Researcher: The starting design is a 67-residue minibinder: SSLPDIEKFFFLIGQAFFMAFNGEKDIKKVLKIAKKAAKLAKSKEIREMFPDDAENLKQFIKELEAQ

Its target is a bacterial propane monooxygenase coupling protein: MTSTAPQGFSANHTSSNRCGVTLMNNQNGHVVADVMRGKDHVTVTDYPSMIRVDGERVLTFDFDEISKALGFDFDQADFEEIMSTHYGRMVHLDDRTMLFANPEDAAEYIDFDLTPVD

Structure prediction before any mutation:
């Protein structure tokens, strides 16, 4: 399914060379945040009602890593349920979602089918 | 404290993005919500703390208006 989400609207370039998502502050959101907190060039910021995950140039949300941390299968649909906002160019792949500050860096992935795959 | 304004800002953006992501056909409805969030982004606190989200929202609104 091709998303009509605004990721194409910000696809050209962020003004800050950064990209990011806002996650729900529920249990799944906290587990994803904990997985991301250990990664280079990733900043996780807790707010009372939301969690920010911001990165330099690229963020990768690896579904196998998240699934292992949860103890439960986590896929594209689950990620979309906890992500409320984002900035940067988002690319949906079989086993991960990537977010790029610079659309040029996403170029090799843009020719992929952007619909989630099984 | 601007916590209610920050929470409201992200709630409105999230709602507008969710509607657009799920194929809401009434573009004016999405625009109304997004513009409400843009009004909150005029505050110094939101512009300074969340400049990328504010800019992304501005571009989202431009794309909707072009339809």
């Amino acid at each position: 399914m091709t998303s009509t989400a605004p990721q194409g609207f910000s696809a050209n370039h962020t003004s800050s060379n950064r990209c990011g998502v806002t996650l729900m502050n529920n249990q799944n959101g906290h587990v994803v945040a904990d997985v991301m907190r250990g990664k280079d060039h990733v900043t996780v910021t807790d707010y009372p009602s939301m969690i920010r995950v911001d990165g330099e140039r690229v963020l990768t949300f690896d579904f196998d890593e998240i699934s292992k941390a949860l103890g439960f299968d986590f896929d594209q649909a689950d990620f979309e349920e906890i992500m409320s906002t984002h900035y940067g160019r988002m690319v949906h792949l079989d086993d991960r979602t990537m977010l790029f500050a610079n659309p040029e860096d996403a170029a090799e992935y843009i020719d992929f089918d952007l619909t989630p795959v099984d | 404290s601007s916590l209610p304004d920050i929470e409201k800002f992200f709630f409105l953006i999230g709602q507008a993005f969710f509607m657009a992501f799920n194929g809401e056909k009434d573009i004016k409805k999405v625009l109304k919500i997004a513009k409400k969030a843009a009004k909150l982004a005029k505050s110094k606190e939101i512009r300074e703390m969340f400049p990328d989200d504010a800019e992304n929202l501005k571009q989202f609104i431009k794309e909707l208006e072009a339809q």

How does the binder sit?

Modeller: All structures and binding effects here are computed predictions, not laboratory measurements. On binder helix 1, L3 rests against target P48, E7 hydrogen-bonds to target S49, F10 meets target M50, and I13 and F17 lie against target T85. Binder M49 on helix 3 and loop residue F50 both touch target Y47. On helix 4, binder D52, D53 and N56 gather around target Y87, while E63 reaches target F9.

Researcher: What about M to L at position 49 with D to W at position 53?

Modeller: The variant ranks lower than the start. No reliable pose emerges. Tryptophan cannot keep binder D53's salt bridge to target R52, a plausible cost, but replacing M49 may also contribute.

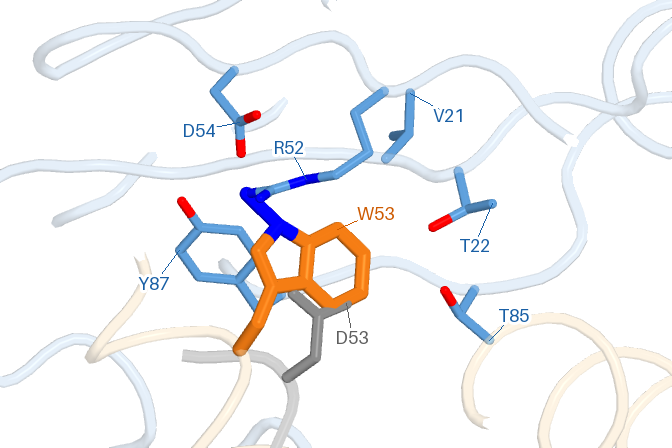
D to W at position 53, with the old side chain gray, the new one orange, and target residues including R52 and Y87 blue. Each close-up shows one of several predicted models, with close polar atoms joined by dashes; the text counts only contacts that most of the models share.

Researcher: And M to R at position 49 alone?

Modeller: Predicted binding is weaker, and the placement is uncertain. Methionine lay against target Y47, and a charged side chain may suit that spot less well.

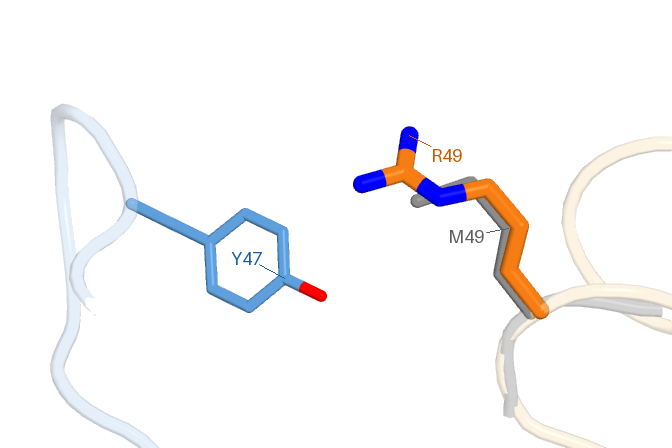
M to R at position 49, overlaid on the earlier pose beside target Y47.

Researcher: F to V at position 50?

Modeller: This also ranks lower, without a dependable pose. The phenylalanine touched target Y47 and M50, and valine is probably too short to fill its place.

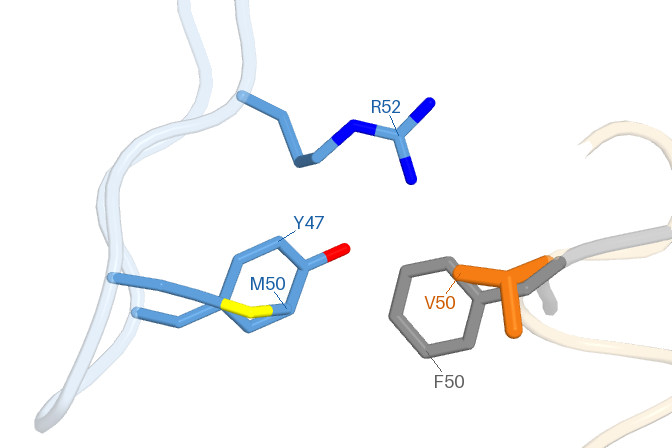
F to V at position 50, overlaid on the earlier pose near target Y47, M50 and R52.

Researcher: I to F at position 13 with F to M at position 60?

Modeller: The pair ranks higher and becomes the running best. Binder F13 keeps the contact with target T85, now through a broad ring. On helix 4, M60 settles against target F9, which F60 only grazed. Either change could improve the fit, and their effects cannot be separated.

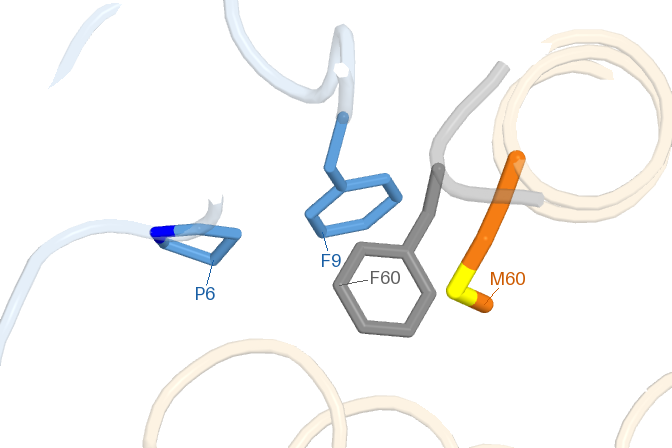
F to M at position 60, beside target P6 and F9.

Researcher: From there, D to A at position 52?

Modeller: Predicted binding weakens, and the pose becomes unclear. Aspartate hydrogen-bonded to target S16 and the S15 backbone while touching Y87. Alanine's methyl group cannot make those bonds, which likely explains the drop.

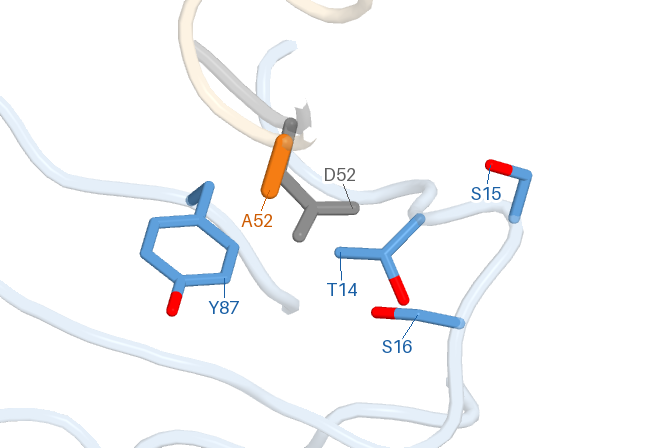
D to A at position 52, near target S15, S16 and Y87.

Researcher: F to N at position 17?

Modeller: Predicted binding is stronger, so the change is kept. The ring lay against target F9, A11, T85 and H86, whereas asparagine hydrogen-bonds to the target S84 backbone. That strand may favor a polar partner over bulk. Elsewhere, binder F10 gains contact with target R52, and binder F50 leaves target Y47.

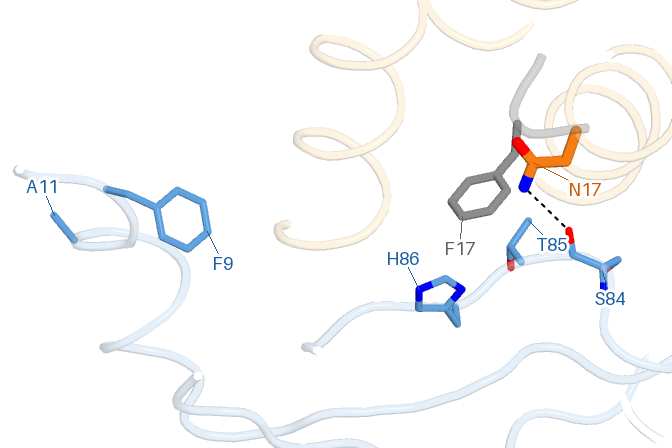
F to N at position 17, near target F9, S84, T85 and H86.

Researcher: F to D at position 50?

Modeller: It ranks far lower, with no trustworthy placement. In the running best, the ring lies against target R52. Aspartate could in principle pair with arginine, but its charge apparently cannot replace a broad aromatic face.

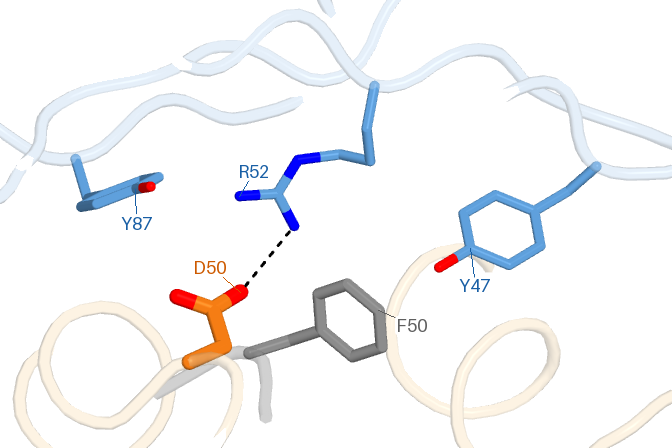
F to D at position 50, near target Y47, R52 and Y87.

Researcher: E to T at position 7?

Modeller: Predicted binding is much weaker. Threonine keeps a hydrogen bond to target S49 but loses glutamate's bond to that residue's backbone and its contact with target P48, probably through shorter reach. Binder M49 and F50 regain target Y47, but binder F10 loses target R52, and binder N17 loses its backbone partner.

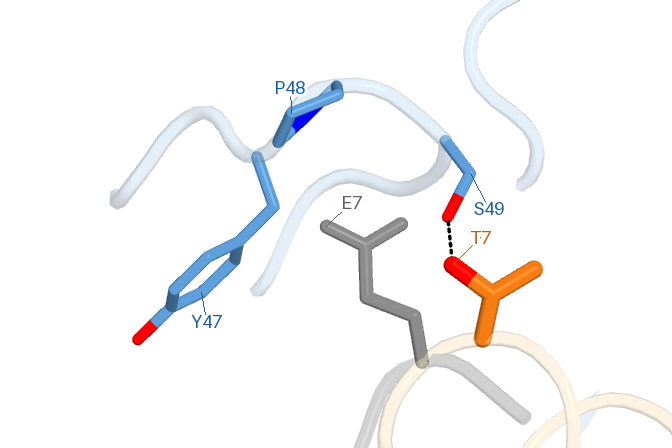
E to T at position 7, beside target Y47, P48 and S49.

Researcher: N to V at position 56?

Modeller: This ranks higher and is carried forward. Asparagine's hydrogen bond to the target H86 backbone gives way to valine's contact with target Y87. A compact nonpolar group against that ring seems worth more than the bond.

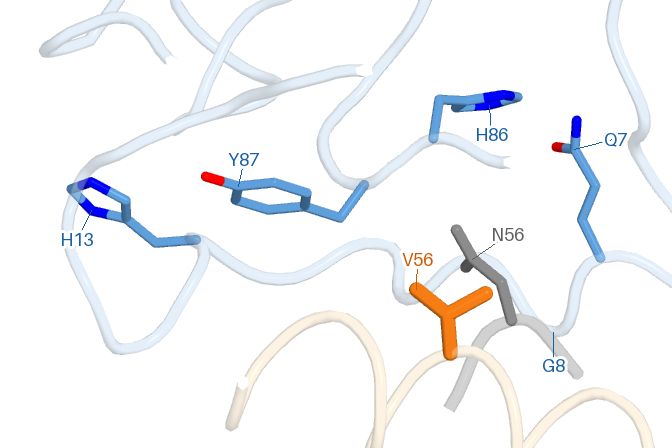
N to V at position 56, near target H86 and Y87.

Researcher: F to E at position 21?

Modeller: The ranking is about the same, so the running best stays. This helix 1 ring only brushed target A5 and P6, and glutamate makes no lasting contact, suggesting there was little to lose.

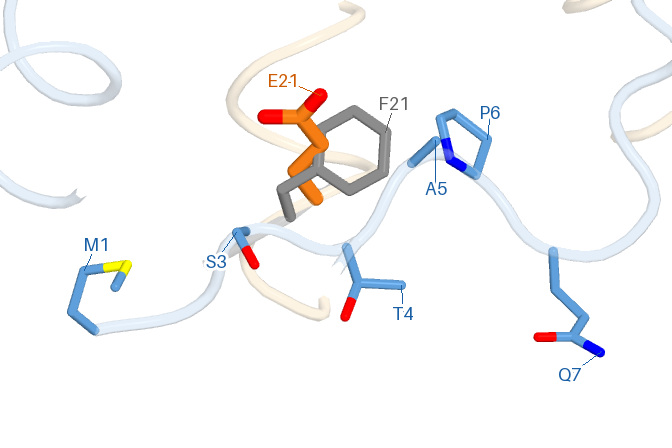
F to E at position 21, near target A5 and P6.

Researcher: M to V at position 49 with F to Y at position 50?

Modeller: Together they rank far lower, leaving the pose unresolved. Binder M49 only skimmed target Y47, while F50 rested on target R52. Valine's branching may disfavor helix 3, or tyrosine's hydroxyl may fit poorly, but neither change is isolated.

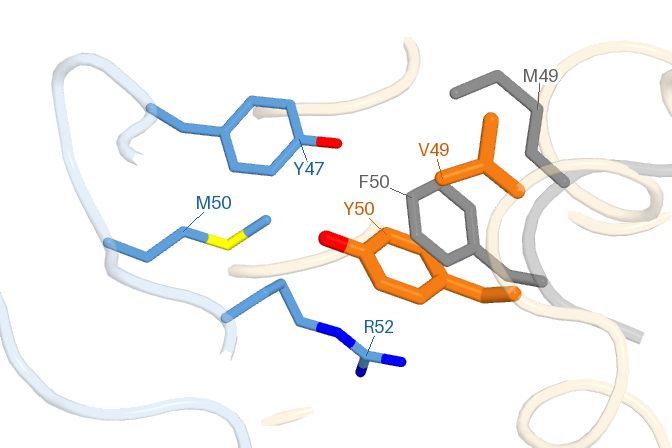
M to V at position 49 and F to Y at position 50, overlaid on the earlier pose near target Y47, M50 and R52.

Researcher: N to E at position 17 with F to A at position 21?

Modeller: Predicted binding is far weaker, with no reliable pose. Glutamate is longer than asparagine and lacks its hydrogen-bond donor, so it may not suit the target S84 backbone. Removing the ring at position 21 could matter too.

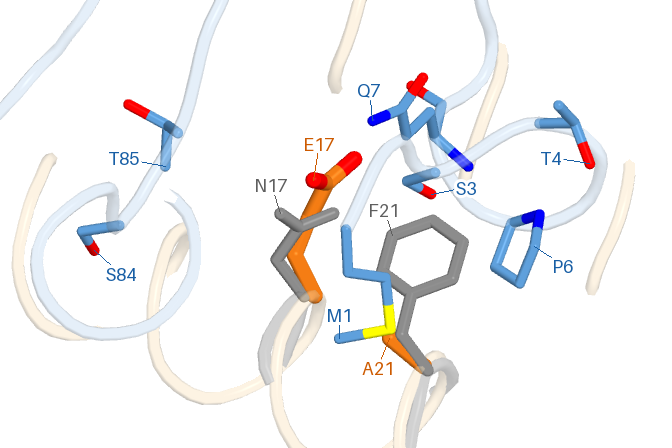
N to E at position 17 and F to A at position 21, overlaid on the earlier pose near target P6 and S84.

Researcher: M to I at position 60?

Modeller: That variant ranks lower. Methionine has no persistent target contact in the running best, while isoleucine meets target F9. Binder L3 loses target Y47, but the contacts do not clearly explain the result.

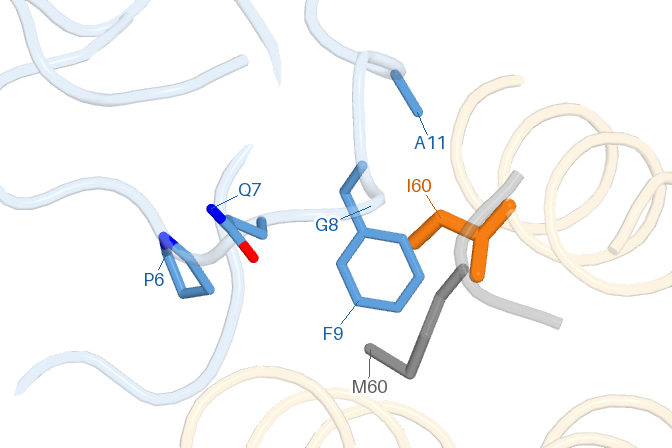
M to I at position 60, near target P6, F9 and A11.

Researcher: Q to N at position 59?

Modeller: It ranks much lower. Glutamine on helix 4 had no stable target contact; asparagine touches target A11, and the pose shifts. Binder F50 and E55 gain target Y47 and T14, respectively. However, binder L3 loses target Y47, and binder N17 and D52 lose their bonds to the target backbone, which seems a poor trade.

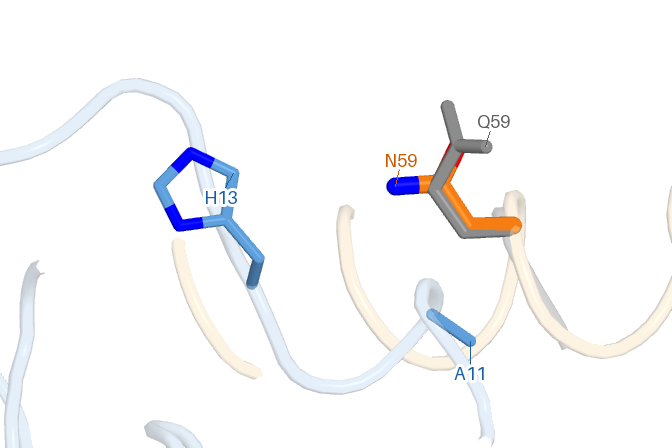
Q to N at position 59, with the old binder overlaid on the new pose near target A11 and H13.

Researcher: N to V at position 17 with F to H at position 21?

Modeller: Predicted binding weakens sharply, and the placement is doubtful. Valine's side chain cannot hydrogen-bond to target S84. That is a plausible cause, though histidine, replacing a ring near target A5 and P6, may share responsibility.

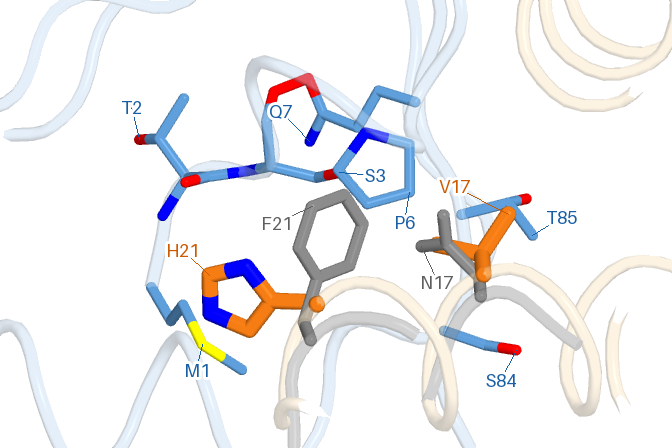
N to V at position 17 and F to H at position 21, overlaid on the earlier pose near target P6 and S84.

Researcher: N to D at position 22?

Modeller: This one ranks lower. The change adds negative charge to helix 1, but neither residue holds a target contact, so the contacts offer no explanation.

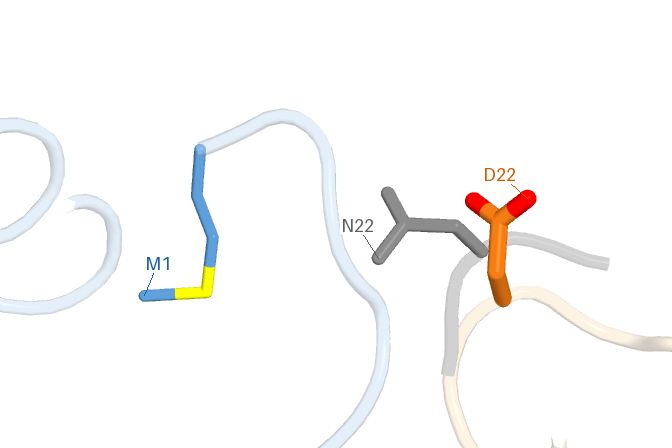
N to D at position 22, with target M1.

Researcher: F to Q at position 21?

Modeller: Predicted binding is essentially unchanged, and F21 stays. Like glutamate, glutamine gives up the faint contact with target A5 and P6 at no evident cost.

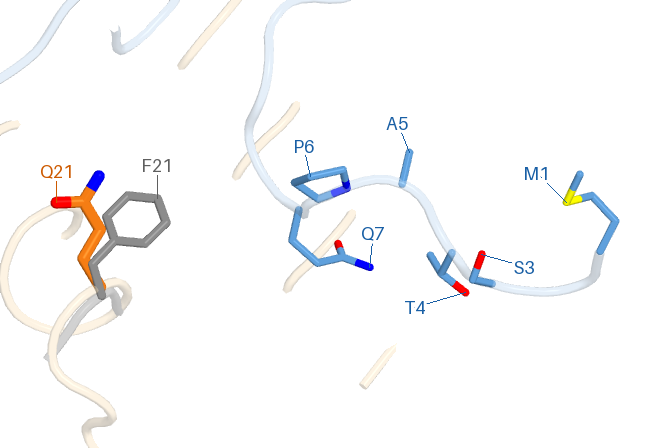
F to Q at position 21, near target A5 and P6.

Researcher: And F to D at position 50, now with binder V56 present?

Modeller: Again it ranks far lower, without a settled pose. Losing the ring against target R52 remains the likely reason.

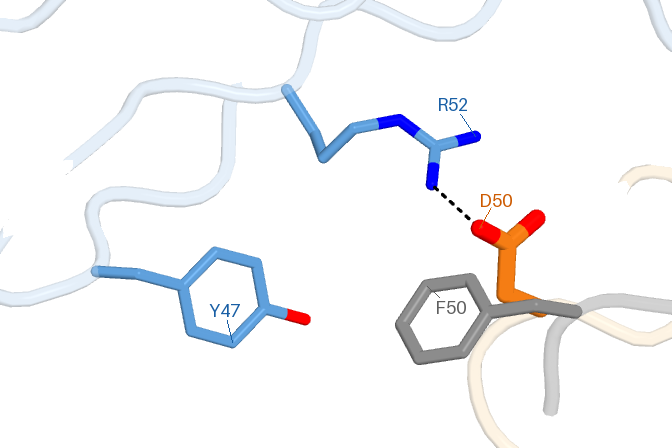
F to D at position 50, beside target Y47 and R52.

Researcher: Which design is best overall?

Modeller: The one carrying F13, N17, V56 and M60, which ranks far higher than the start and has a confidently predicted interface: SSLPDIEKFFFLFGQANFMAFNGEKDIKKVLKIAKKAAKLAKSKEIREMFPDDAEVLKQMIKELEAQ

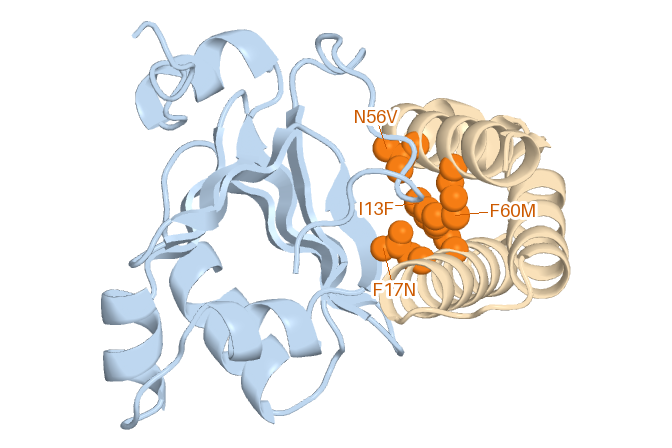
The final complex, with the target pale blue, the binder pale orange, and side chains differing from the start as orange spheres.

Researcher: What does this target want from a binder?

Modeller: The predictions favor nonpolar contacts combined with well-placed polar groups. On helix 1, that means L3 against target Y47 and P48, F10 against target M50 and R52, and F13 against target T85. Alongside them, a long glutamate at 7 reaches target S49, and a small amide at 17 bonds to the target S84 backbone.

They also favor phenylalanine at 50 and aspartate at 53 for target R52, aspartate at 52 for target S15 and S16, and valine at 56 for target Y87. Positions 3 and 10 are never varied, and 13 and 53 change only in pairs, so their preferences are less certain.

Position 21 tolerates glutamate or glutamine. The predictions argue against shortening binder residues 7, 50 or 52, replacing M49, or assuming that positions without steady contacts, such as 22, 59 and 60, are free to change.